# Varying a minibinder against a thioredoxin-related protein

The target is a thioredoxin-related protein from Cruoricaptor ignavus.

Target sequence: MQRSTFFIIQLIFFSVFTFKAQELNPVPQKVFADKAQAHQSKKTIILYFYTDWCSVCRIQKNVLKQSPELVEKLKEKAEFITMNAEAHKEAVTVMGKTYEYIPNGSSGLHELAYEFSAEQQVYPLWVFIDPSTGKWSRYEGLLKTEDLEYILKANP

Starting binder: MERRRVGSYEVFVSEDAEVELYEDGDRVIVAFRVGNFIIRSVASADPEMREMLFKILLRRARER

Predicted structure:
């Protein structure tokens, strides 16, 4: 009887914690199954990558948290994906190509983040992909609210 | 900061930072490096997106 009551309280506590962890967009298994589907969509793909050790990423997270209207615009106007580059272990398919997590000792790196990184892995990493042409642009560094709004306005 | 011309672009270079500008296929890359570390960069093959991202990059660099 006492163990059952404790178990129920623990389940409720974990459920609340789980809901709070879902504030960011979950990473989909697929973003356009193939290039033909991507070409027809014309909807920009926006990838945002961070890591747990990245202090600038904490600032970036606060920028996004303080700008919920911006986040809703990102979700509305783009396929907006946020990913922990070293912790996301599931494979992701983007425009027909599958990217996997590559373990390295007790850590690792997701191939999707690696694909768009420069010589060094610099975070925050922002990637803007035109699915109709496959051309992409990369920005490594903090993007403020006004920067992201400027980008979205130019790409309605 | 010193102003440098690299191709058709003007970039500002602080005493502590190096600016690299190069092409990789159809992409133009600009990277700000302090010592061995890249602290900001842009890579883009799309002229309109490239111009926009370069403006953002340069604005952030001035704010240090």
């Amino acid at each position: 009887m006492q163990r059952s009551t404790f178990f129920i309280i623990q389940l409720i506590f974990f459920s609340v914690f789980t809901f709070k962890a879902q504030e960011l967009n979950p990473v989909p298994q697929k973003v356009f199954a193939d290039k033909a589907q991507a070409h027809q969509s014309k909807k920009t793909i926006i990838l945002y990558f961070y890591t747990d050790w990245c202090s600038v990423c904490r600032i970036q997270k606060n920028v996004l948290k303080q700008s919920p209207e911006l986040v809703e615009k990102l979700k509305e106007k783009a396929e907006f994906i946020t990913m922990n580059a070293e912790a996301h272990k599931e494979a992701v398919t983007v425009m027909g190509k599958t990217y996997e997590y590559i373990p390295n000792g007790s850590s690792g790196l997701h191939e999707l983040a690696y694909e768009f990184s420069a010589e060094q892995q610099v975070y925050p990493l922002w990637v803007f992909i035109d699915p109709s042409t496959g051309k992409w642009s990369r920005y490594e560094g903090l993007l403020k609210t006004e920067d992201l709004e400027y980008i979205l306005k130019a790409n309605p | 900061m010193e102003r440098r011309r690299v191709g058709s672009y003007e970039v500002f270079v602080s005493e502590d930072a190096e600016v690299e500008l190069y092409e990789d296929g159809d992409r133009v890359i600009v990277a700000f490096r302090v010592g061995n570390f890249i602290i900001r960069s842009v890579a883009s093959a799309d002229p309109e997106m490239r111009e926009m991202l370069f403006k953002i990059l340069l604005r952030r660099a001035r704010e240090r």

All structures here are predicted, and every binding outcome is computed from them rather than measured.

## The binder's helix and neighboring strand

If the binder is given E23R, N36D and R60P, it is predicted to bind far worse than the starting design, our first reference. In the reference, binder Glu23 has no lasting contact, Asn36 makes a backbone hydrogen bond to target Gln120, and Arg60 forms a salt bridge with target Asp147. The variant cannot be placed reliably. Proline removes that bridge and tends to break helices, making it a plausible but unproven cause.

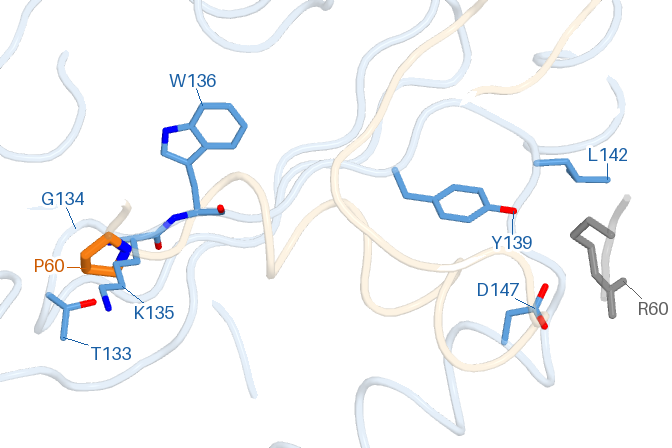
R60P overlaid on the reference pose near target Tyr139 and Asp147, with the old side chain gray, the new one orange and target residues blue. Each close-up shows one of several predicted models, with close polar atoms joined by dashes; the text counts only contacts that most of the models share.

Following A43G, I56L and E63R, the target is predicted to be bound much more weakly, with no dependable pose. Binder Ala43 pairs backbones with target Arg138, and glycine may loosen that strand. On the helix, Ile56 sits against target Tyr139, Asp147, Tyr150 and Ile151, where leucine may fit differently. Arg63 would also turn a salt bridge with target Lys144 into a meeting of like charges.

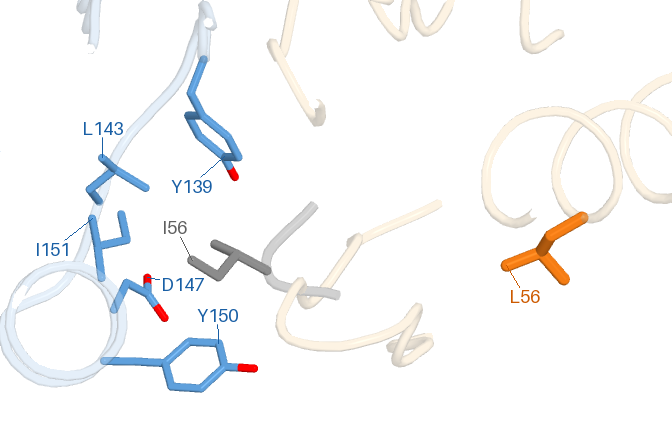
I56L overlaid on the reference pose among target Tyr139, Asp147, Tyr150 and Ile151.

Predicted binding after F37T and A45S remains comparable, and the reference stays. Binder position 37 only grazes target Gln120 with either side chain. Loop residue Ala45 brushes target Trp136, and serine brushes Lys135 as well. Such marginal contacts probably tolerate change. Binder Arg59 also loses its salt bridge to target Asp147, without evident cost.

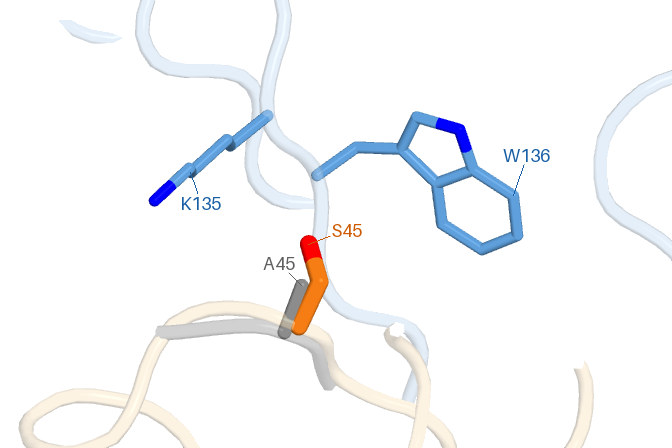
A45S beside target Lys135 and Trp136.

## The helix face

Computationally, the binder carrying R60Y and E63Y binds less well than the reference. Binder Tyr60 still lies against target Lys144, but offers Asp147 a hydrogen bond in place of a salt bridge. Tyr63 makes no lasting contact, giving up the bridge to Lys144. Although binder Arg59 picks up target Glu146, this charged patch seems to prefer charged partners.

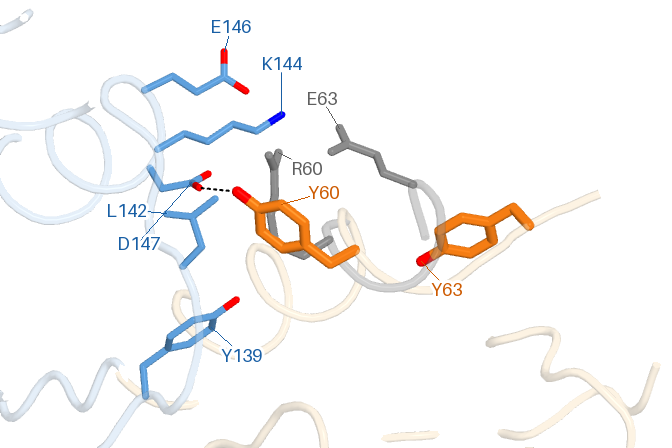
R60Y and E63Y near target Lys144, Glu146 and Asp147.

A quick pass on E51R and L57A predicts that they help binding, and this variant becomes the reference. Binder position 51 has no stable target contact before or after, while Ala57 touches target Tyr139 as Leu57 did. The smaller side chain may let the helix settle closer, but the contacts do not explain the gain or show which mutation supplies it.

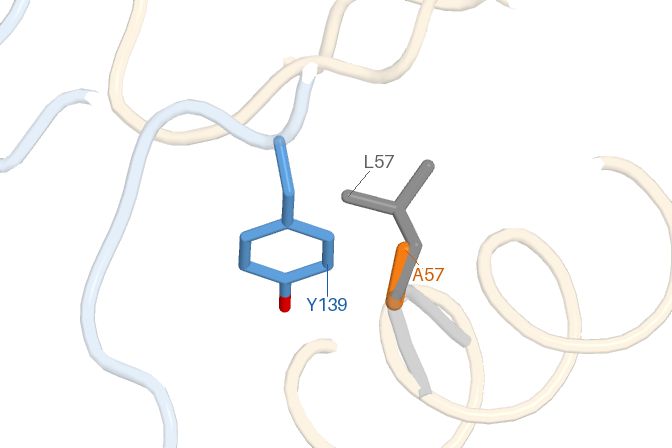
L57A next to target Tyr139.

If this reference is given M49A and R60K, it is expected to bind far worse, and no trustworthy pose emerges. Binder Met49 rests on target Phe128, which alanine is probably too short to reach. Arg60 now bridges both Glu146 and Asp147 of the target. Lysine keeps the charge but lacks arginine's broad guanidinium group, so it may engage the two acids less well.

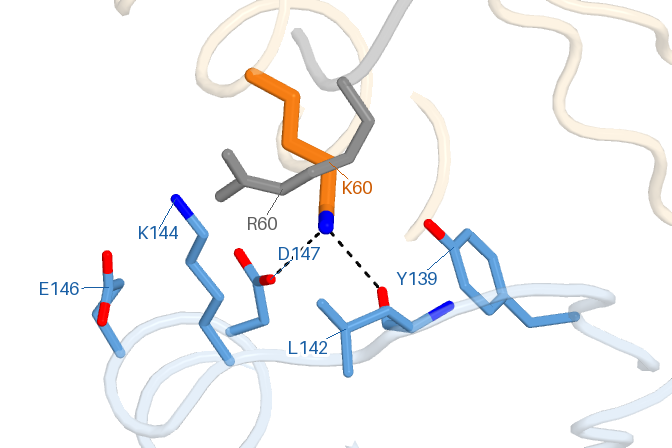
R60K near target Lys144, Glu146 and Asp147.

## The strand along target Ser137 to Glu140

Following D16R, R27K and S41V, the target is expected to be bound much less well than by the reference. Binder Asp16 is a loop residue with no persistent contact, and Arg27 lies against target Trp136. Ser41 pairs backbones with target Glu140 and makes a further hydrogen bond to it. Valine has no hydroxyl to offer, a possible cause, though the pose is too uncertain to check.

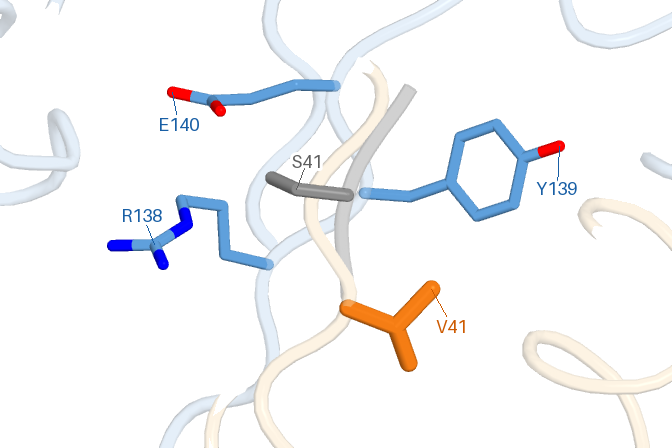
S41V overlaid on the reference pose beside target Arg138, Tyr139 and Glu140.

Modelled binding after A43L and L53V deteriorates sharply, leaving no reliable pose. Binder Ala43 lies against target Arg138 where the backbones pair, so leucine may crowd the two strands. On the helix, Leu53 reaches target Tyr139 and Ile151. Valine is shorter and less suited to helices, and could leave that hydrophobic patch poorly filled.

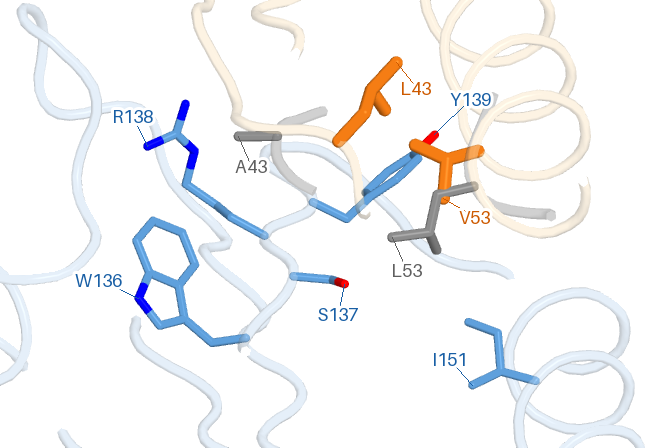
L53V and A43L overlaid on the reference pose near target Arg138, Tyr139 and Ile151.

Computationally, the binder carrying R33L, S44H and R60E compares very unfavorably with the reference and finds no convincing placement. Binder Arg33 only skims target Gln120, so it is the least likely culprit. Ser44 hydrogen-bonds to target Ser137, where a histidine ring may not fit. Glu60 would face the target's Glu146 and Asp147, plausibly replacing attraction with repulsion.

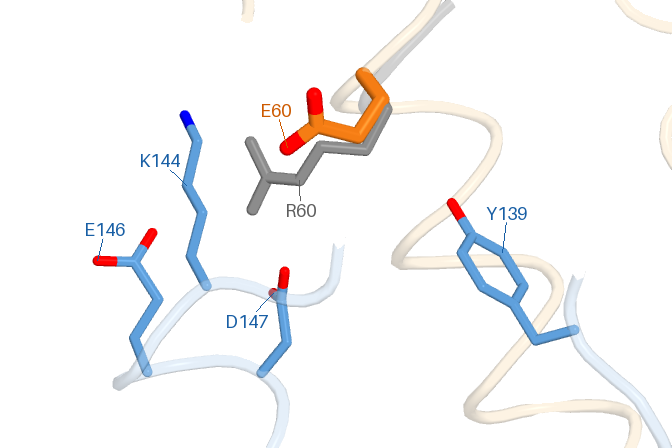
R60E near target Lys144, Glu146 and Asp147.

A quick pass on R27M, A43L and S44Q predicts a heavy loss of binding, with the pose again unresolved. Methionine removes the charge from binder Arg27, beside target Trp136. The other mutations enlarge adjacent small residues that meet target Arg138 and Ser137. Both Leu43 variants fare badly, consistent with crowding, although neither tests that mutation alone.

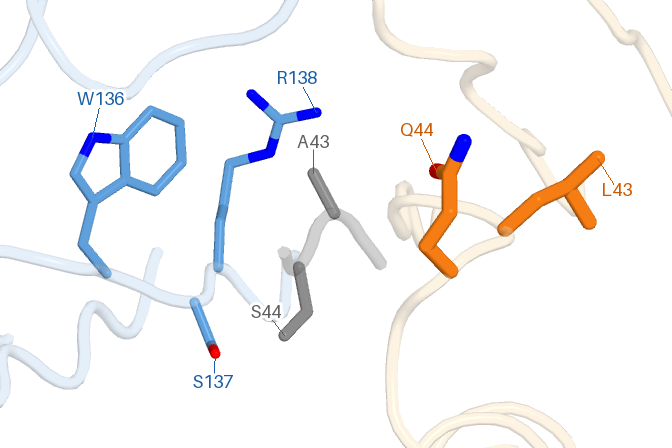
S44Q and A43L overlaid on the reference pose along target Trp136, Ser137 and Arg138.

## The hydrophobic patch and its borders

If the binder is given I38L and R60Y, it is predicted to bind worse than the reference. Binder Leu38 preserves the contacts with target Gln120 and Val122. Tyr60 hydrogen-bonds to target Asp147 but cannot form arginine's salt bridges, and binder Glu63 loses its bridge to Lys144. New contacts from binder Ser41 to target Arg138, and Ala45 to Lys135, apparently do not compensate. Both Tyr60 variants thus point toward keeping arginine.

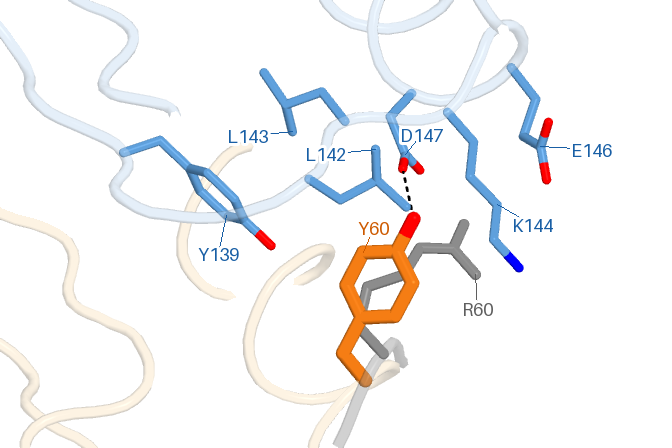
R60Y among target Lys144, Glu146 and Asp147.

Following M49K, L53I and R59K, the target is predicted to be bound far more weakly, and the complex has no well-defined arrangement. Lys49 would bring a charge to where binder Met49 meets target Phe128. Ile53, like valine earlier, branches close to the backbone and may fit target Tyr139 and Ile151 less well than leucine. Binder Arg59 hardly contacts target Glu146 in this reference, so its replacement probably matters less.

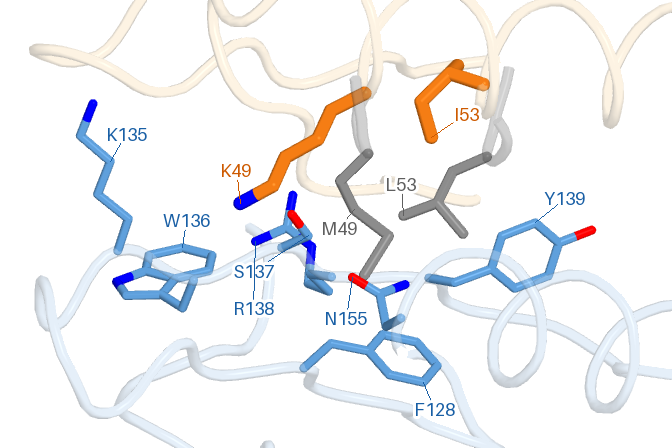
L53I and M49K overlaid on the reference pose near target Phe128 and Tyr139.

Predicted binding after R27L and I38V is about the same, so neither is carried forward. Binder Leu27 rests against target Trp136 as arginine did, suggesting that this contact needs no charge. Val38 keeps its backbone hydrogen bond and packing with target Gln120 but no longer reaches Val122. Meanwhile, binder Met49 takes over from Met52 in touching target Ile151.

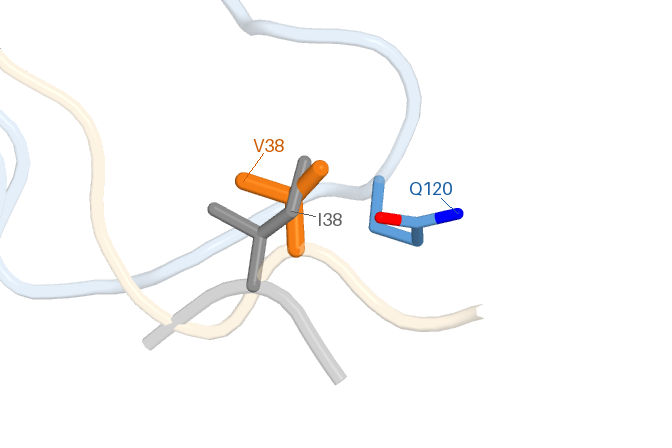
I38V beside target Gln120, with the earlier binder overlaid on the new pose.

Computationally, the binder carrying E15D, A43S and M52Q binds far better and becomes the reference. Binder loop position 15 still has no lasting contact. Ser43 retains the backbone pairing and packing with target Arg138, so a small polar residue fits here. Gln52 keeps methionine's contacts with target Tyr150 and Ala154, gives up Ile151 and adds a hydrogen bond to Asn155.

An amide may suit this border between nonpolar and polar surface, though no mutation can be credited alone. Elsewhere, binder Arg27 gains a hydrogen bond to the backbone of target Trp136, Ser41 nestles against Glu140, and Lys55 meets Tyr150.

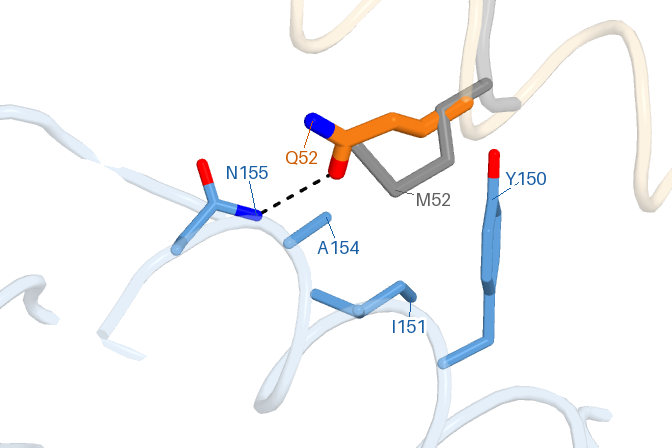
M52Q among target Tyr150, Ile151, Ala154 and Asn155.

## The serines of the pairing strand

A quick pass on S41V and S44N predicts that they hurt binding badly. Binder Val41 loses its hydrogen bonds to target Glu140 and touches Tyr139 instead, while binder Arg40 leaves Tyr139 to pair with Glu140. Asn44 abandons target Ser137, contacting Lys135 and bonding to the Trp136 backbone. Binder Arg27 loses its bond to that backbone, and Ile38 loses target Val122. The strand appears to slip into a less favorable register.

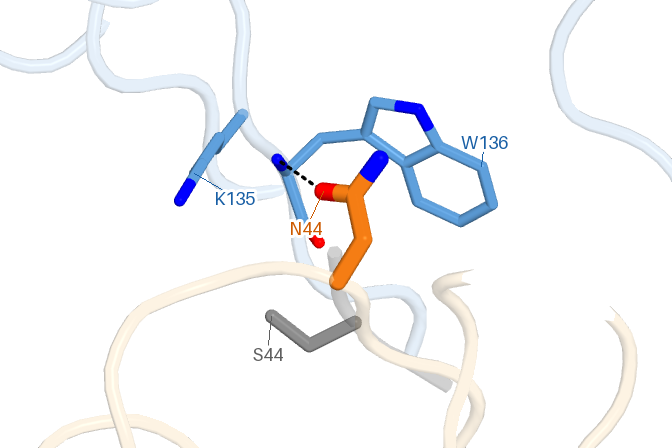
S44N near target Lys135 and Trp136, with the earlier binder overlaid on the new pose.

If the binder is given S14Y, R27E and S44N, it is expected to bind far worse than the reference, and no credible pose is found. Binder Ser14 sits in a loop without stable target contacts. Glu27 could not donate arginine's hydrogen bond to the backbone of target Trp136, and Asn44 again replaces the serine that meets Ser137. Every larger residue tried at position 44 accompanies a steep predicted loss, though always alongside other mutations.

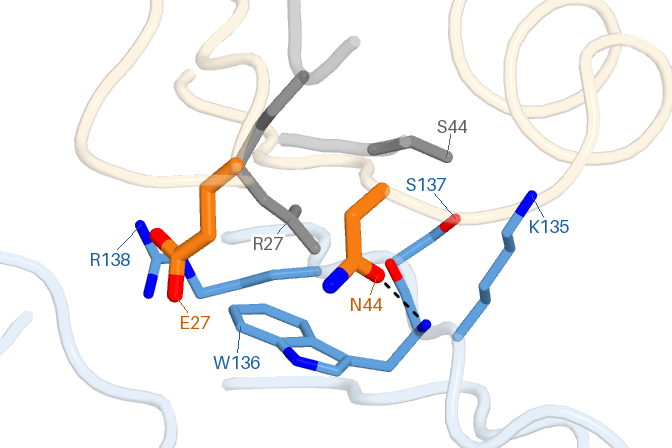
S44N and R27E near target Trp136, Ser137 and Arg138.

## What the target wants

The best design overall carries E51R and L57A together with E15D, A43S and M52Q. It has a confidently modelled interface and is predicted to bind far better than the start.

Final binder: MERRRVGSYEVFVSDDAEVELYEDGDRVIVAFRVGNFIIRSVSSADPEMRRQLFKIALRRARER

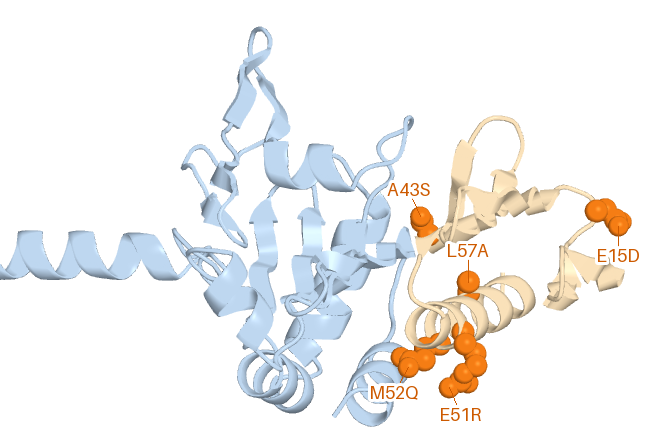
The final complex, with the target pale blue, the binder pale orange and side chains that differ from the start as orange spheres.

The predictions favor a binder strand that pairs with the target's Arg138 to Glu140 stretch, using small side chains at positions 41, 43 and 44. Serine suits all three. Nearby, binder Val42 rests on target Tyr139, Arg27 bonds to the Trp136 backbone, and position 38 accepts isoleucine or valine beside Gln120.

On the binder's helix, they favor hydrophobic Met49, Leu53 and Ile56 over target Phe128, Tyr139, Tyr150 and Ile151, with small Ala57 alongside and polar Gln52 reaching Asn155. Charge matching completes the interface: binder Arg60 faces target Glu146 and Asp147, Arg59 also meets Asp147, and Glu63 faces Lys144.

Because mutations come in groups, individual effects remain inferences. Still, the predictions argue against bulk at binder positions 41, 43 and 44, against shortening, charging or reshaping the hydrophobic residues at 49, 53 and 56, and against replacing Arg60 or Glu63.